# Substitutions in a nanobody against a DUF1508 protein

The target is a DUF1508 domain-containing protein from Flavobacteriaceae. The site spans several strands and their neighbouring loops and helix, mixing hydrophobic and charged side chains.

Target sequence: MSVFVINKRFDGNYKFVFSNRKGKIIFTSISCKRKSDCQLIIEALQNNYDMFVITKTKTPRGKFFFRVSKGGLVLASSRRYASDYSLQKGIDYANRWIEQSEMLDLPEEDDVFSTPAEDIFTS

Starting nanobody: QLQLVESGGGLVQAGGSLRLSCTASGSSKYMGWFRQGPGKEREFVAVIRVNGDWTYYVDSVKGRFTISRDNAKNTLYLQMNSLKSEDTAVYYCAAFDNRYSRTPHYWGKGTRVTVSS

Predicted starting complex, target first:
């Protein structure tokens, strides 16, 4: 199963990645102020992928990547690929699996659902 | 009730290796390692899906740390190689599901890792 992972960055902002079944990153989001911003974008990608635009880009050094956009706003960029062929395989993977993906919100220490191993919810 | 017991922490020289263990009394969809360095917030290190090949790491440990699991023993491991002073932290084992299940997230009490130069 492919997974979106939401990470809290050191500056307090959030990003998400879309990973394949082995955990290899396909693309990474822009920085978001709130975890809920990441959740909304992920849900839109999972439920309304047709509304997003994929744009291929070639770097000056001959590497390839793609951007994911909606409404003219770039929301994520892929890893770099050595060729257009491998870039297209990355795009094809996202096209095939993104709607079946899982969202993983990594737990935070101060989350209301956080519990010591002896936990609060026994009994 | 889920219990998590970490072990394997200690003092190690920079460049050295250490293996952390975490034994769980039950199961969850995901297990992972987090760490809290001096004066810092708890941060994500690595996560594994309990049933499957999926793993994910924070960039700063990629290629140096390996998360793994022995399903028969219900034990999570973190192999830490090429340790740096910035890896000094209390390492916490965690067990959790995705947000859809709304189940509690469980934390161990932590095990201290100190990397000296």
């Amino acid at each position: 199963m492919s997974v979106f992972v939401i990470n809290k960055r050191f500056d307090g902002n959030y990003k998400f990645v879309f990973s394949n079944r082995k955990g290899k990153i396909i693309f990474t989001s822009i920085s978001c102020k709130r975890k809920s911003d990441c959740q909304l974008i992920i849900e839109a990608l999972q439920n309304n992928y047709d509304m997003f635009v994929i744009t291929k880009t070639k770097t000056p050094r001959g590497k390839f990547f793609f951007r994911v956009s909606k409404g003219g706003l770039v929301l994520a960029s892929s890893r770099r690929y050595a060729s257009d062929y491998s870039l297209q395989k990355g795009i094809d993977y996202a096209n095939r699996w993104i709607e079946q993906s899982e969202m993983l919100d990594l737990p935070e220490e101060d989350d209301v659902f956080s519990t010591p191993a002896e936990d609060i919810f026994t009994s | 009730q889920l219990q998590l017991v970490e072990s394997g922490g200690g003092l190690v020289q920079a460049g050295g290796s250490l293996r952390l263990s975490c034994t769980a009394s039950g199961s969850s969809k995901y297990m992972g390692w987090f760490r809290q360095g001096p004066g810092k917030e708890r941060e994500f290190v690595a996560v594994i899906r309990v049933n499957g090949d999926w793993t994910y790491y924070v960039d700063s440990v990629k290629g140096r740390f390996t998360i793994s699991r022995d399903n028969a023993k219900n034990t999570l491991y973190l192999q830490m190689n090429s340790l740096k002073s910035e890896d000094t932290a209390v390492y916490y084992c965690a067990a959790f599901d995705n947000r859809y299940s709304r189940t509690p997230h469980y934390w161990g009490k932590g095990t201290r890792v100190t990397v000296s130069s």

All structures and effects described here are computed predictions, untested by experiment. Every substitution is in the nanobody, and each mutant is compared with the reference, the best design so far.

## 1. Y30M

Nanobody Y30 hydrogen-bonds to target E102 and lies against both it and L104. Methionine ranks far worse, with no reliable binding mode. The likely cost is losing the ring and its hydroxyl together.

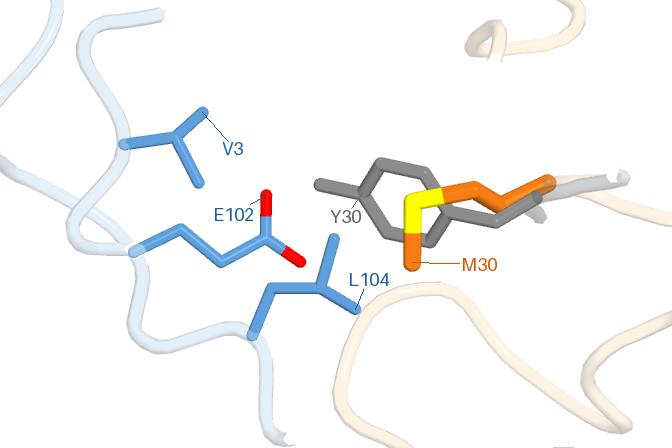
Y30M beside target V3, E102 and L104, with the old side chain gray, the new one orange and the target's residues blue. Here and below, any dashes link polar atoms that lie close in one sampled model; the text follows the consensus of the predictions, so the two can differ.

## 2. F96Y

Nanobody F96 sits against target L104, L106 and P107. Predicted binding is much weaker with tyrosine. The nanobody shifts, and the ring keeps only target L104, suggesting that this hydrophobic patch accommodates a hydroxyl poorly.

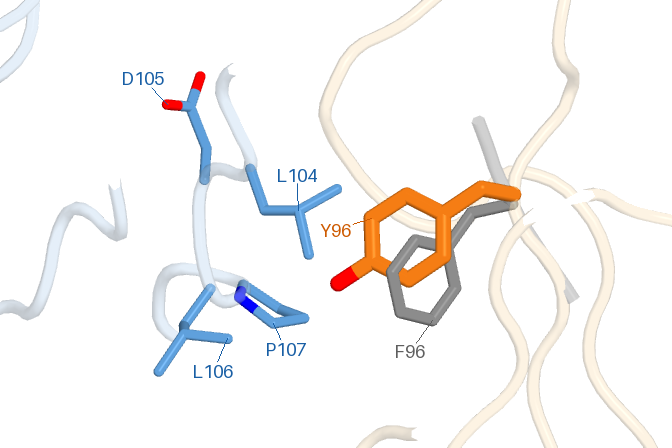
F96Y beside target L104, L106 and P107.

## 3. R99M

Nanobody R99 rests on target M103 and D105. The substitution is predicted to be neutral and is not retained. Methionine only grazes target D105, so the arginine's contacts seem to contribute little.

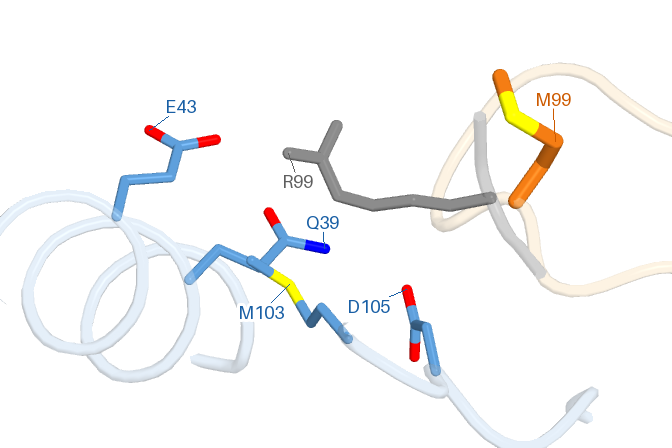
R99M near target Q39, E43, M103 and D105.

## 4. Y30K + V47I + H105F

Nanobody Y30 and V47 both touch target L104, while H105 meets target P107 and pairs with the backbone of F113 and T115. This mutant ranks far worse and cannot be placed confidently. Losing Y30 could be enough, although the three effects are not separated.

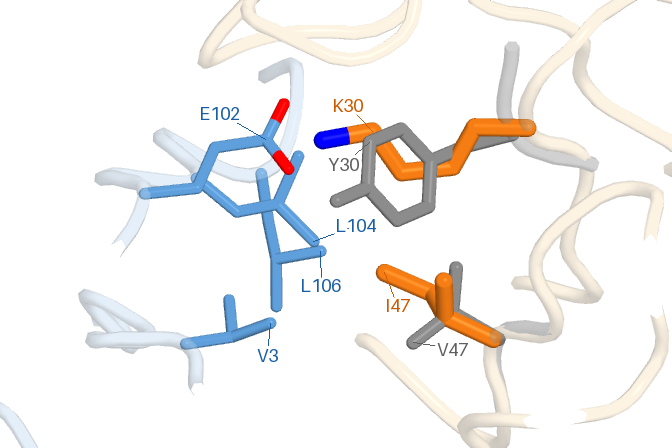
Y30K and V47I overlaid near target V3, E102, L104 and L106.

## 5. Y30N

Asparagine replaces the tyrosine that spans target E102 and L104. It is predicted to be strongly deleterious, and no convincing complex forms. Hydrogen-bonding capacity alone appears insufficient without tyrosine's reach and flat surface.

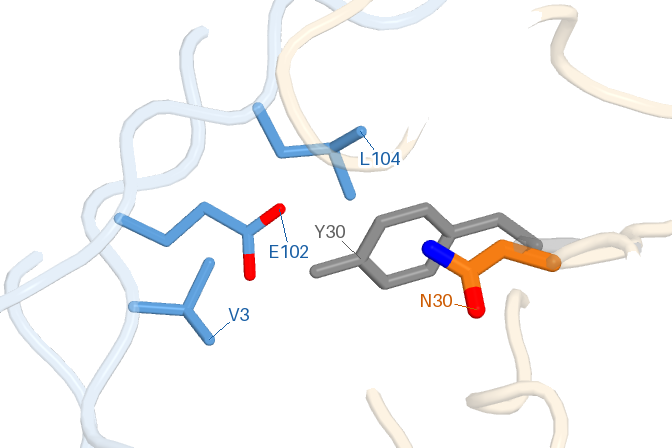
Y30N overlaid near target V3, E102 and L104.

## 6. R49H

Nanobody R49 forms a salt bridge with target E102. Histidine ranks worse. It touches target M1 instead, the pose moves, and nanobody R99 leaves target M103. The cost may lie in that rearrangement as much as in the missing bridge.

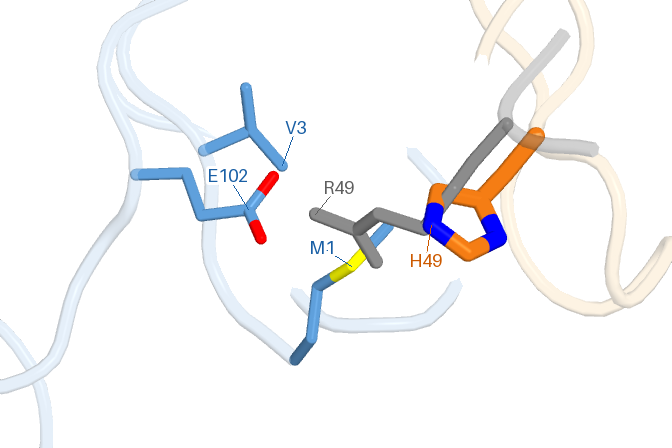
R49H beside target M1, V3 and E102.

## 7. R49Y + D53F + Y106G

Nanobody R49 pairs with target E102, whereas D53 only brushes target R21 and K22, and Y106 target T115 and A117. Predicted binding is far weaker. Without a dependable pose, the contacts cannot identify the responsible substitution.

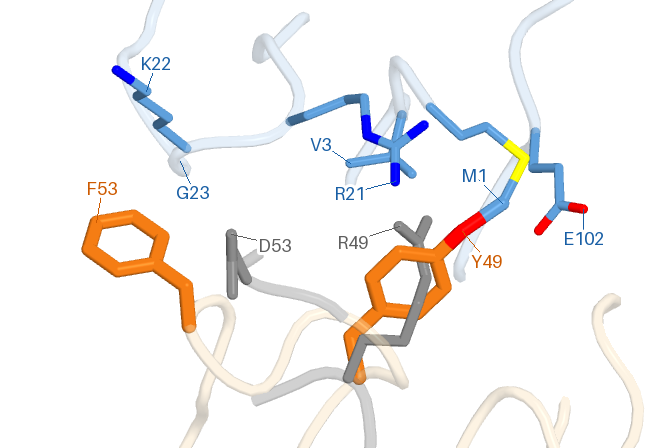
R49Y and D53F near target M1, R21, K22 and E102.

## 8. Y30M + Y56T + P104N

Besides Y30, this changes nanobody Y56, which covers target V5, V17 and I25 and hydrogen-bonds to N7, and P104, which skims the target's tail. The mutant ranks far worse, with no credible pose. Y30M did that alone, so we learn little about its companions.

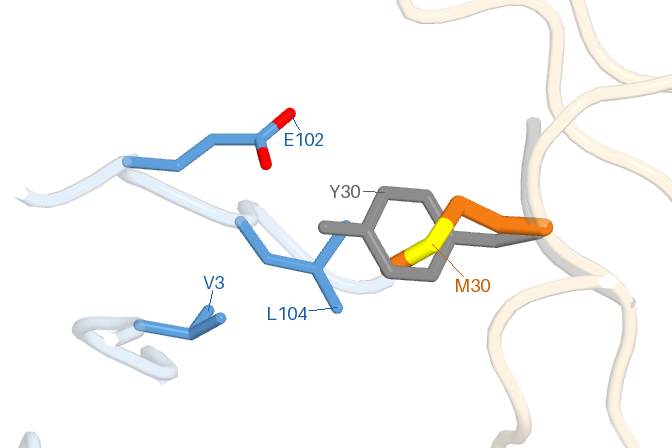
Y30M overlaid near target V3, E102 and L104.

## 9. D53T + S101P + T103Y

Nanobody D53 lightly touches target R21 and K22, while S101 and T103 have no steady partner. The mutant is predicted to bind more tightly and becomes the reference, carrying all three substitutions forward.

T53 remains peripheral, but P101 now lies against target M103 and D105, and Y103 contacts target D105 and hydrogen-bonds to Q39. In the shifted pose, nanobody R102 gains a salt bridge to target E102, while R42 loses its bridge to target E109. Proline may stiffen the nanobody's third binding loop while tyrosine extends its reach, but neither effect is isolated.

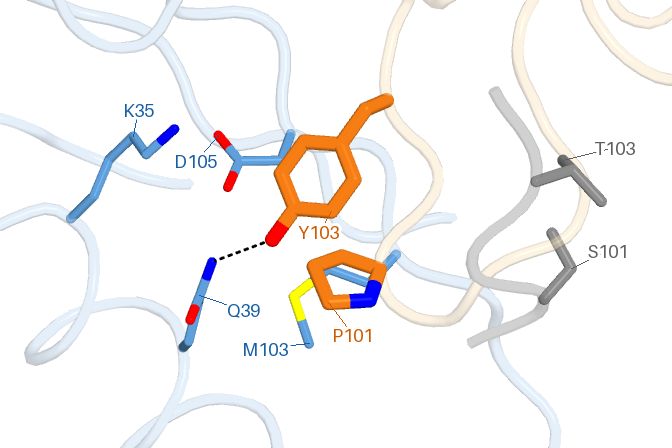
T103Y and S101P beside target K35, Q39, M103 and D105.

## 10. T53D + P101G + Y103T

Peripheral T53 and Y103, the partner of target Q39, revert, while glycine replaces the proline against target M103 and D105. The result ranks far worse. The pose shifts, leaving G101 and T103 only glancing contacts with target F113. Lost packing and a more flexible loop are plausible causes.

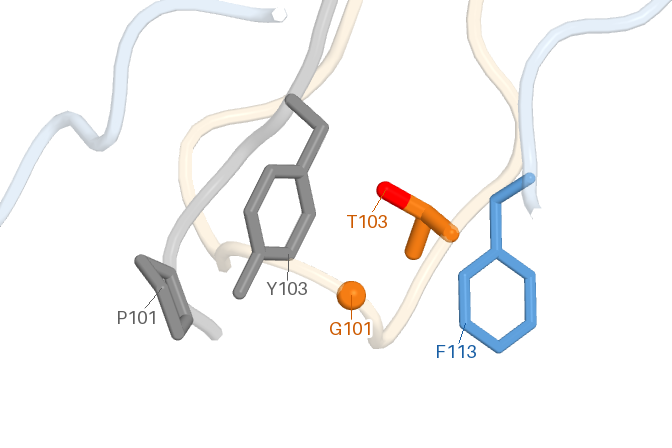
P101G and Y103T near target F113.

## 11. W54F + Y100R + Y103T

Nanobody W54 nestles among target V3, V5, R21, G23 and L104 and hydrogen-bonds to S19. Y100 and Y103 hydrogen-bond to target Q46 and Q39, respectively. Predicted binding is weaker for this combination.

F54 loses the bond to target S19, and T103 the bond to target Q39. R100 keeps target Q46 and adds a salt bridge to E43, apparently too little to compensate.

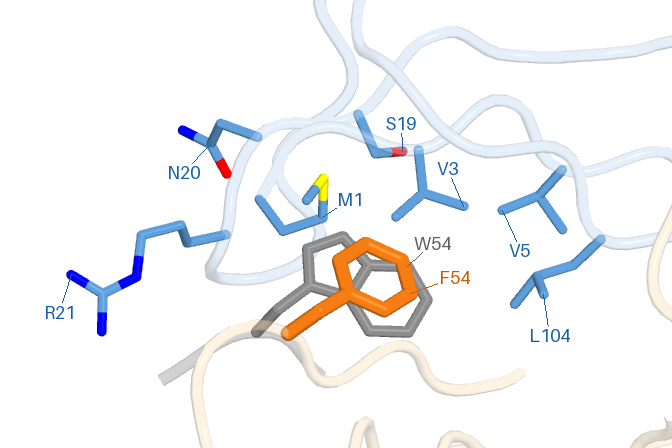
W54F among target V3, V5, S19, R21 and L104.

## 12. W54F

Here only the tryptophan between target V5, S19 and L104 changes. The mutant ranks far worse. In a shifted pose, phenylalanine touches target V3, N20 and R21 but loses V5, G23, L104 and the hydrogen bonds. The indole's size and NH probably both matter, and the other substitutions in mutant 11 may have softened their loss.

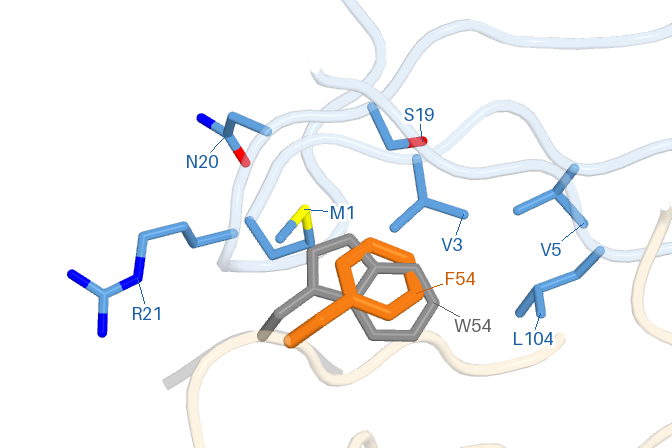
W54F near target V3, S19, N20 and R21.

## 13. R102Y

Nanobody R102 forms a salt bridge with target E102, leans on L104 and pairs with the backbone of M103 and D105. Tyrosine is predicted to be deleterious. It preserves the backbone bonds and the leucine contact, pointing to the lost charge pair as the likely cost.

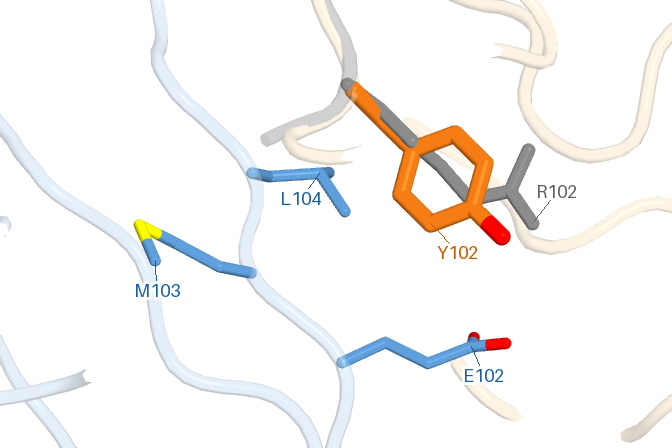
R102Y beside target E102, M103 and L104.

## 14. R49E

This reverses the charge of nanobody R49, which touches target M1 and pairs with E102. The mutant ranks about the same, and the reference stands. E49 scarcely reaches target M1, while nanobody E41 gains a salt bridge to target K8. The R49 bridge thus looks dispensable here, cautioning against blaming it alone for mutant 6.

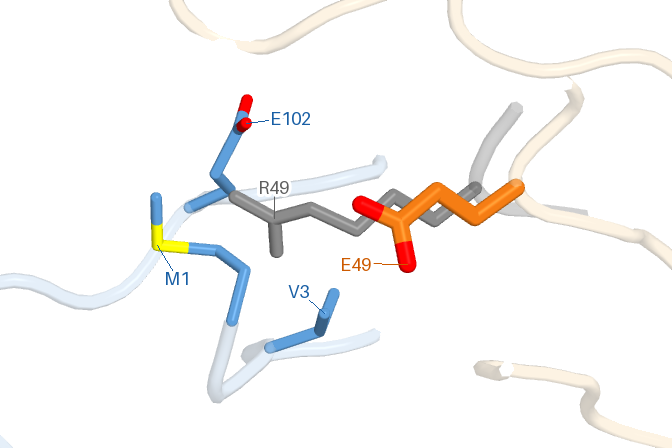
R49E near target M1, V3 and E102.

## 15. Y30F + W54Y + Y100P

These three nanobody aromatics hydrogen-bond to target E102, S19 and Q46, respectively. The mutant is predicted to bind far more weakly, and its placement is uncertain. Disturbing all three bonds may explain this, so Y30F cannot be judged separately.

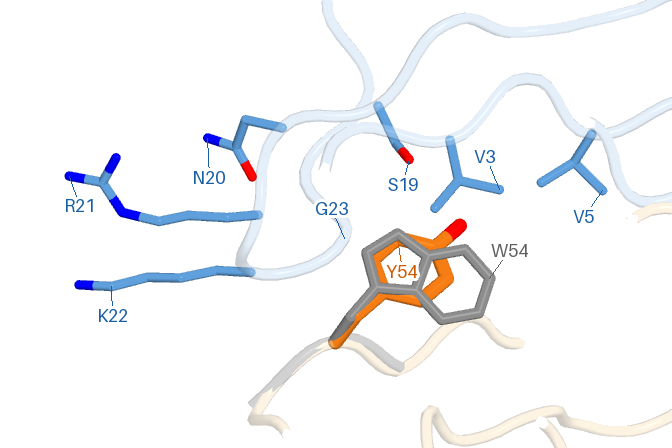
W54Y overlaid near target V3, V5, S19 and R21.

## 16. Y100F

Nanobody Y100 rests on target M103 and hydrogen-bonds to Q46. Removing its hydroxyl ranks worse. The ring still meets target M103, which suggests that the missing bond to the helix accounts for the difference.

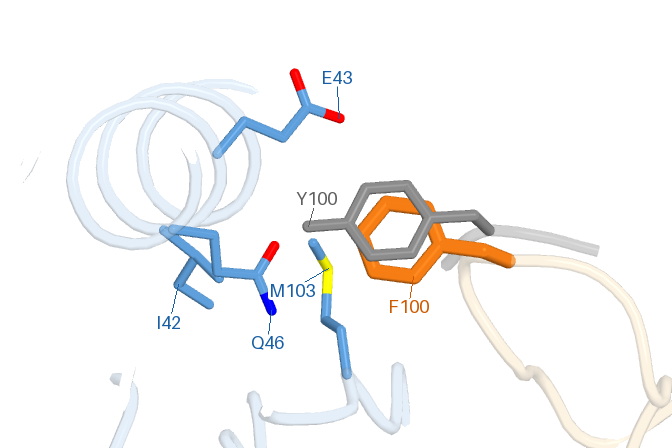
Y100F beside target I42, E43, Q46 and M103.

## 17. Y30K + Y56A + F96R

Together these nanobody rings cover target V3, V5, V17, I25, L104 and L106. Replacing them is predicted to be severely deleterious, and no well-defined complex emerges. Two charges and a much shorter side chain probably suit this hydrophobic surface poorly.

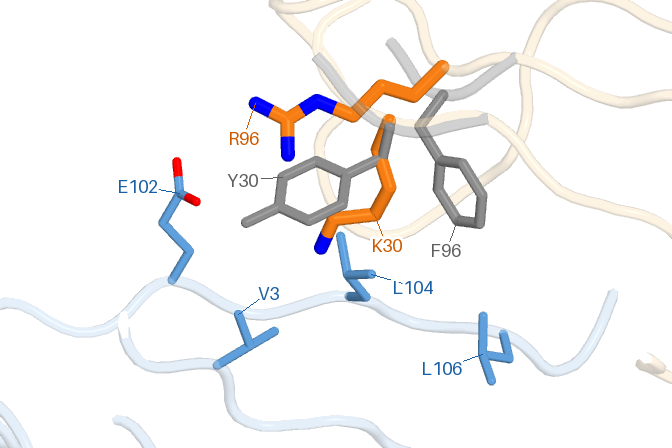
Y30K and F96R overlaid near target V3, E102, L104 and L106.

## 18. F96V

In the reference, F96 contacts target L104 and L106. Valine ranks far worse and gives no trustworthy pose. Taken with F96Y, this suggests a need for a side chain that is both large and nonpolar.

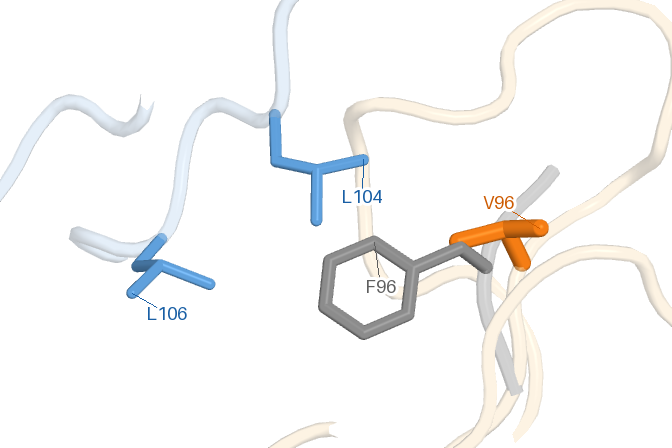
F96V overlaid near target L104 and L106.

## 19. Y103R

Nanobody Y103 hydrogen-bonds to target Q39 and lies against D105. Arginine is predicted to be beneficial and is retained. It gives up that hydrogen bond but adds a salt bridge to target D105, while nanobody Y100 gains packing against target E43 and Q46. These gains seem to outweigh the nearby positive charge of target K35 and the loss of nanobody R49's salt bridge.

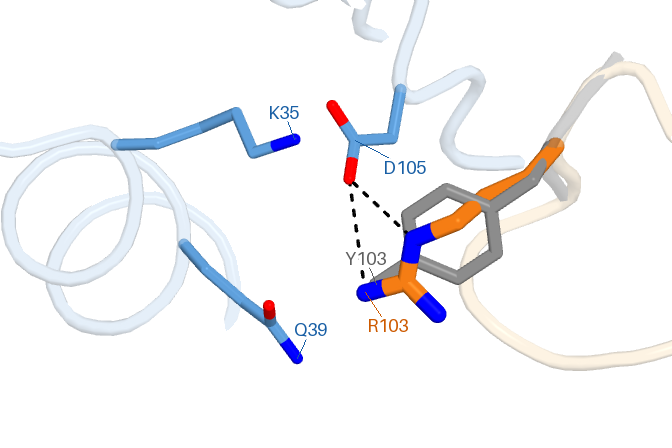
Y103R beside target K35, Q39 and D105.

## The resulting design and the target's preferences

The best design is mutant 19, carrying D53T + S101P + T103R relative to the start. It ranks far better than the starting nanobody, and its interface is predicted with confidence.

Final sequence: QLQLVESGGGLVQAGGSLRLSCTASGSSKYMGWFRQGPGKEREFVAVIRVNGTWTYYVDSVKGRFTISRDNAKNTLYLQMNSLKSEDTAVYYCAAFDNRYPRRPHYWGKGTRVTVSS

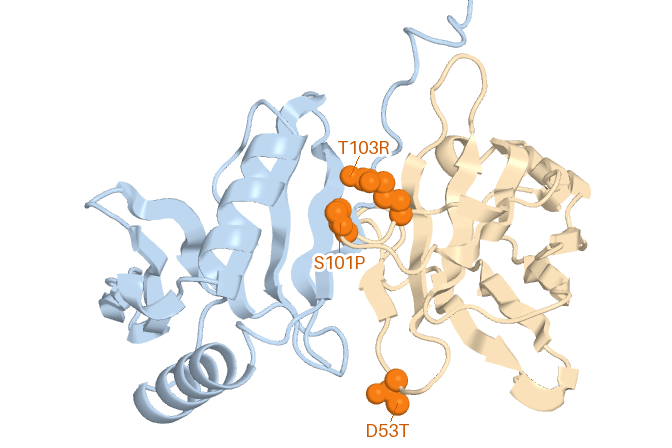
The whole final complex, with the target pale blue, the nanobody pale orange and side chains that differ from the start as orange spheres.

The predictions favor an aromatic core over the target's hydrophobic strands: tyrosine at nanobody position 30 for target E102 and L104, tryptophan at 54 for target V3, V5 and S19, and phenylalanine at 96 for target L106. Nanobody Y56 also covers this surface, but is never changed alone.

In the third binding loop, they favor Y100 with its hydroxyl toward target Q46, and arginines at 102 and 103 facing target E102 and D105. Nanobody P101 fits against target M103, although its benefit, like that of T53, is not isolated.

Nanobody R99 tolerates methionine and R49 tolerates glutamate, though histidine at 49 ranks worse in the starting design. The models argue against shrinking the core rings, adding a hydroxyl at position 96, removing the one at 100, or giving up the positive charge at 102.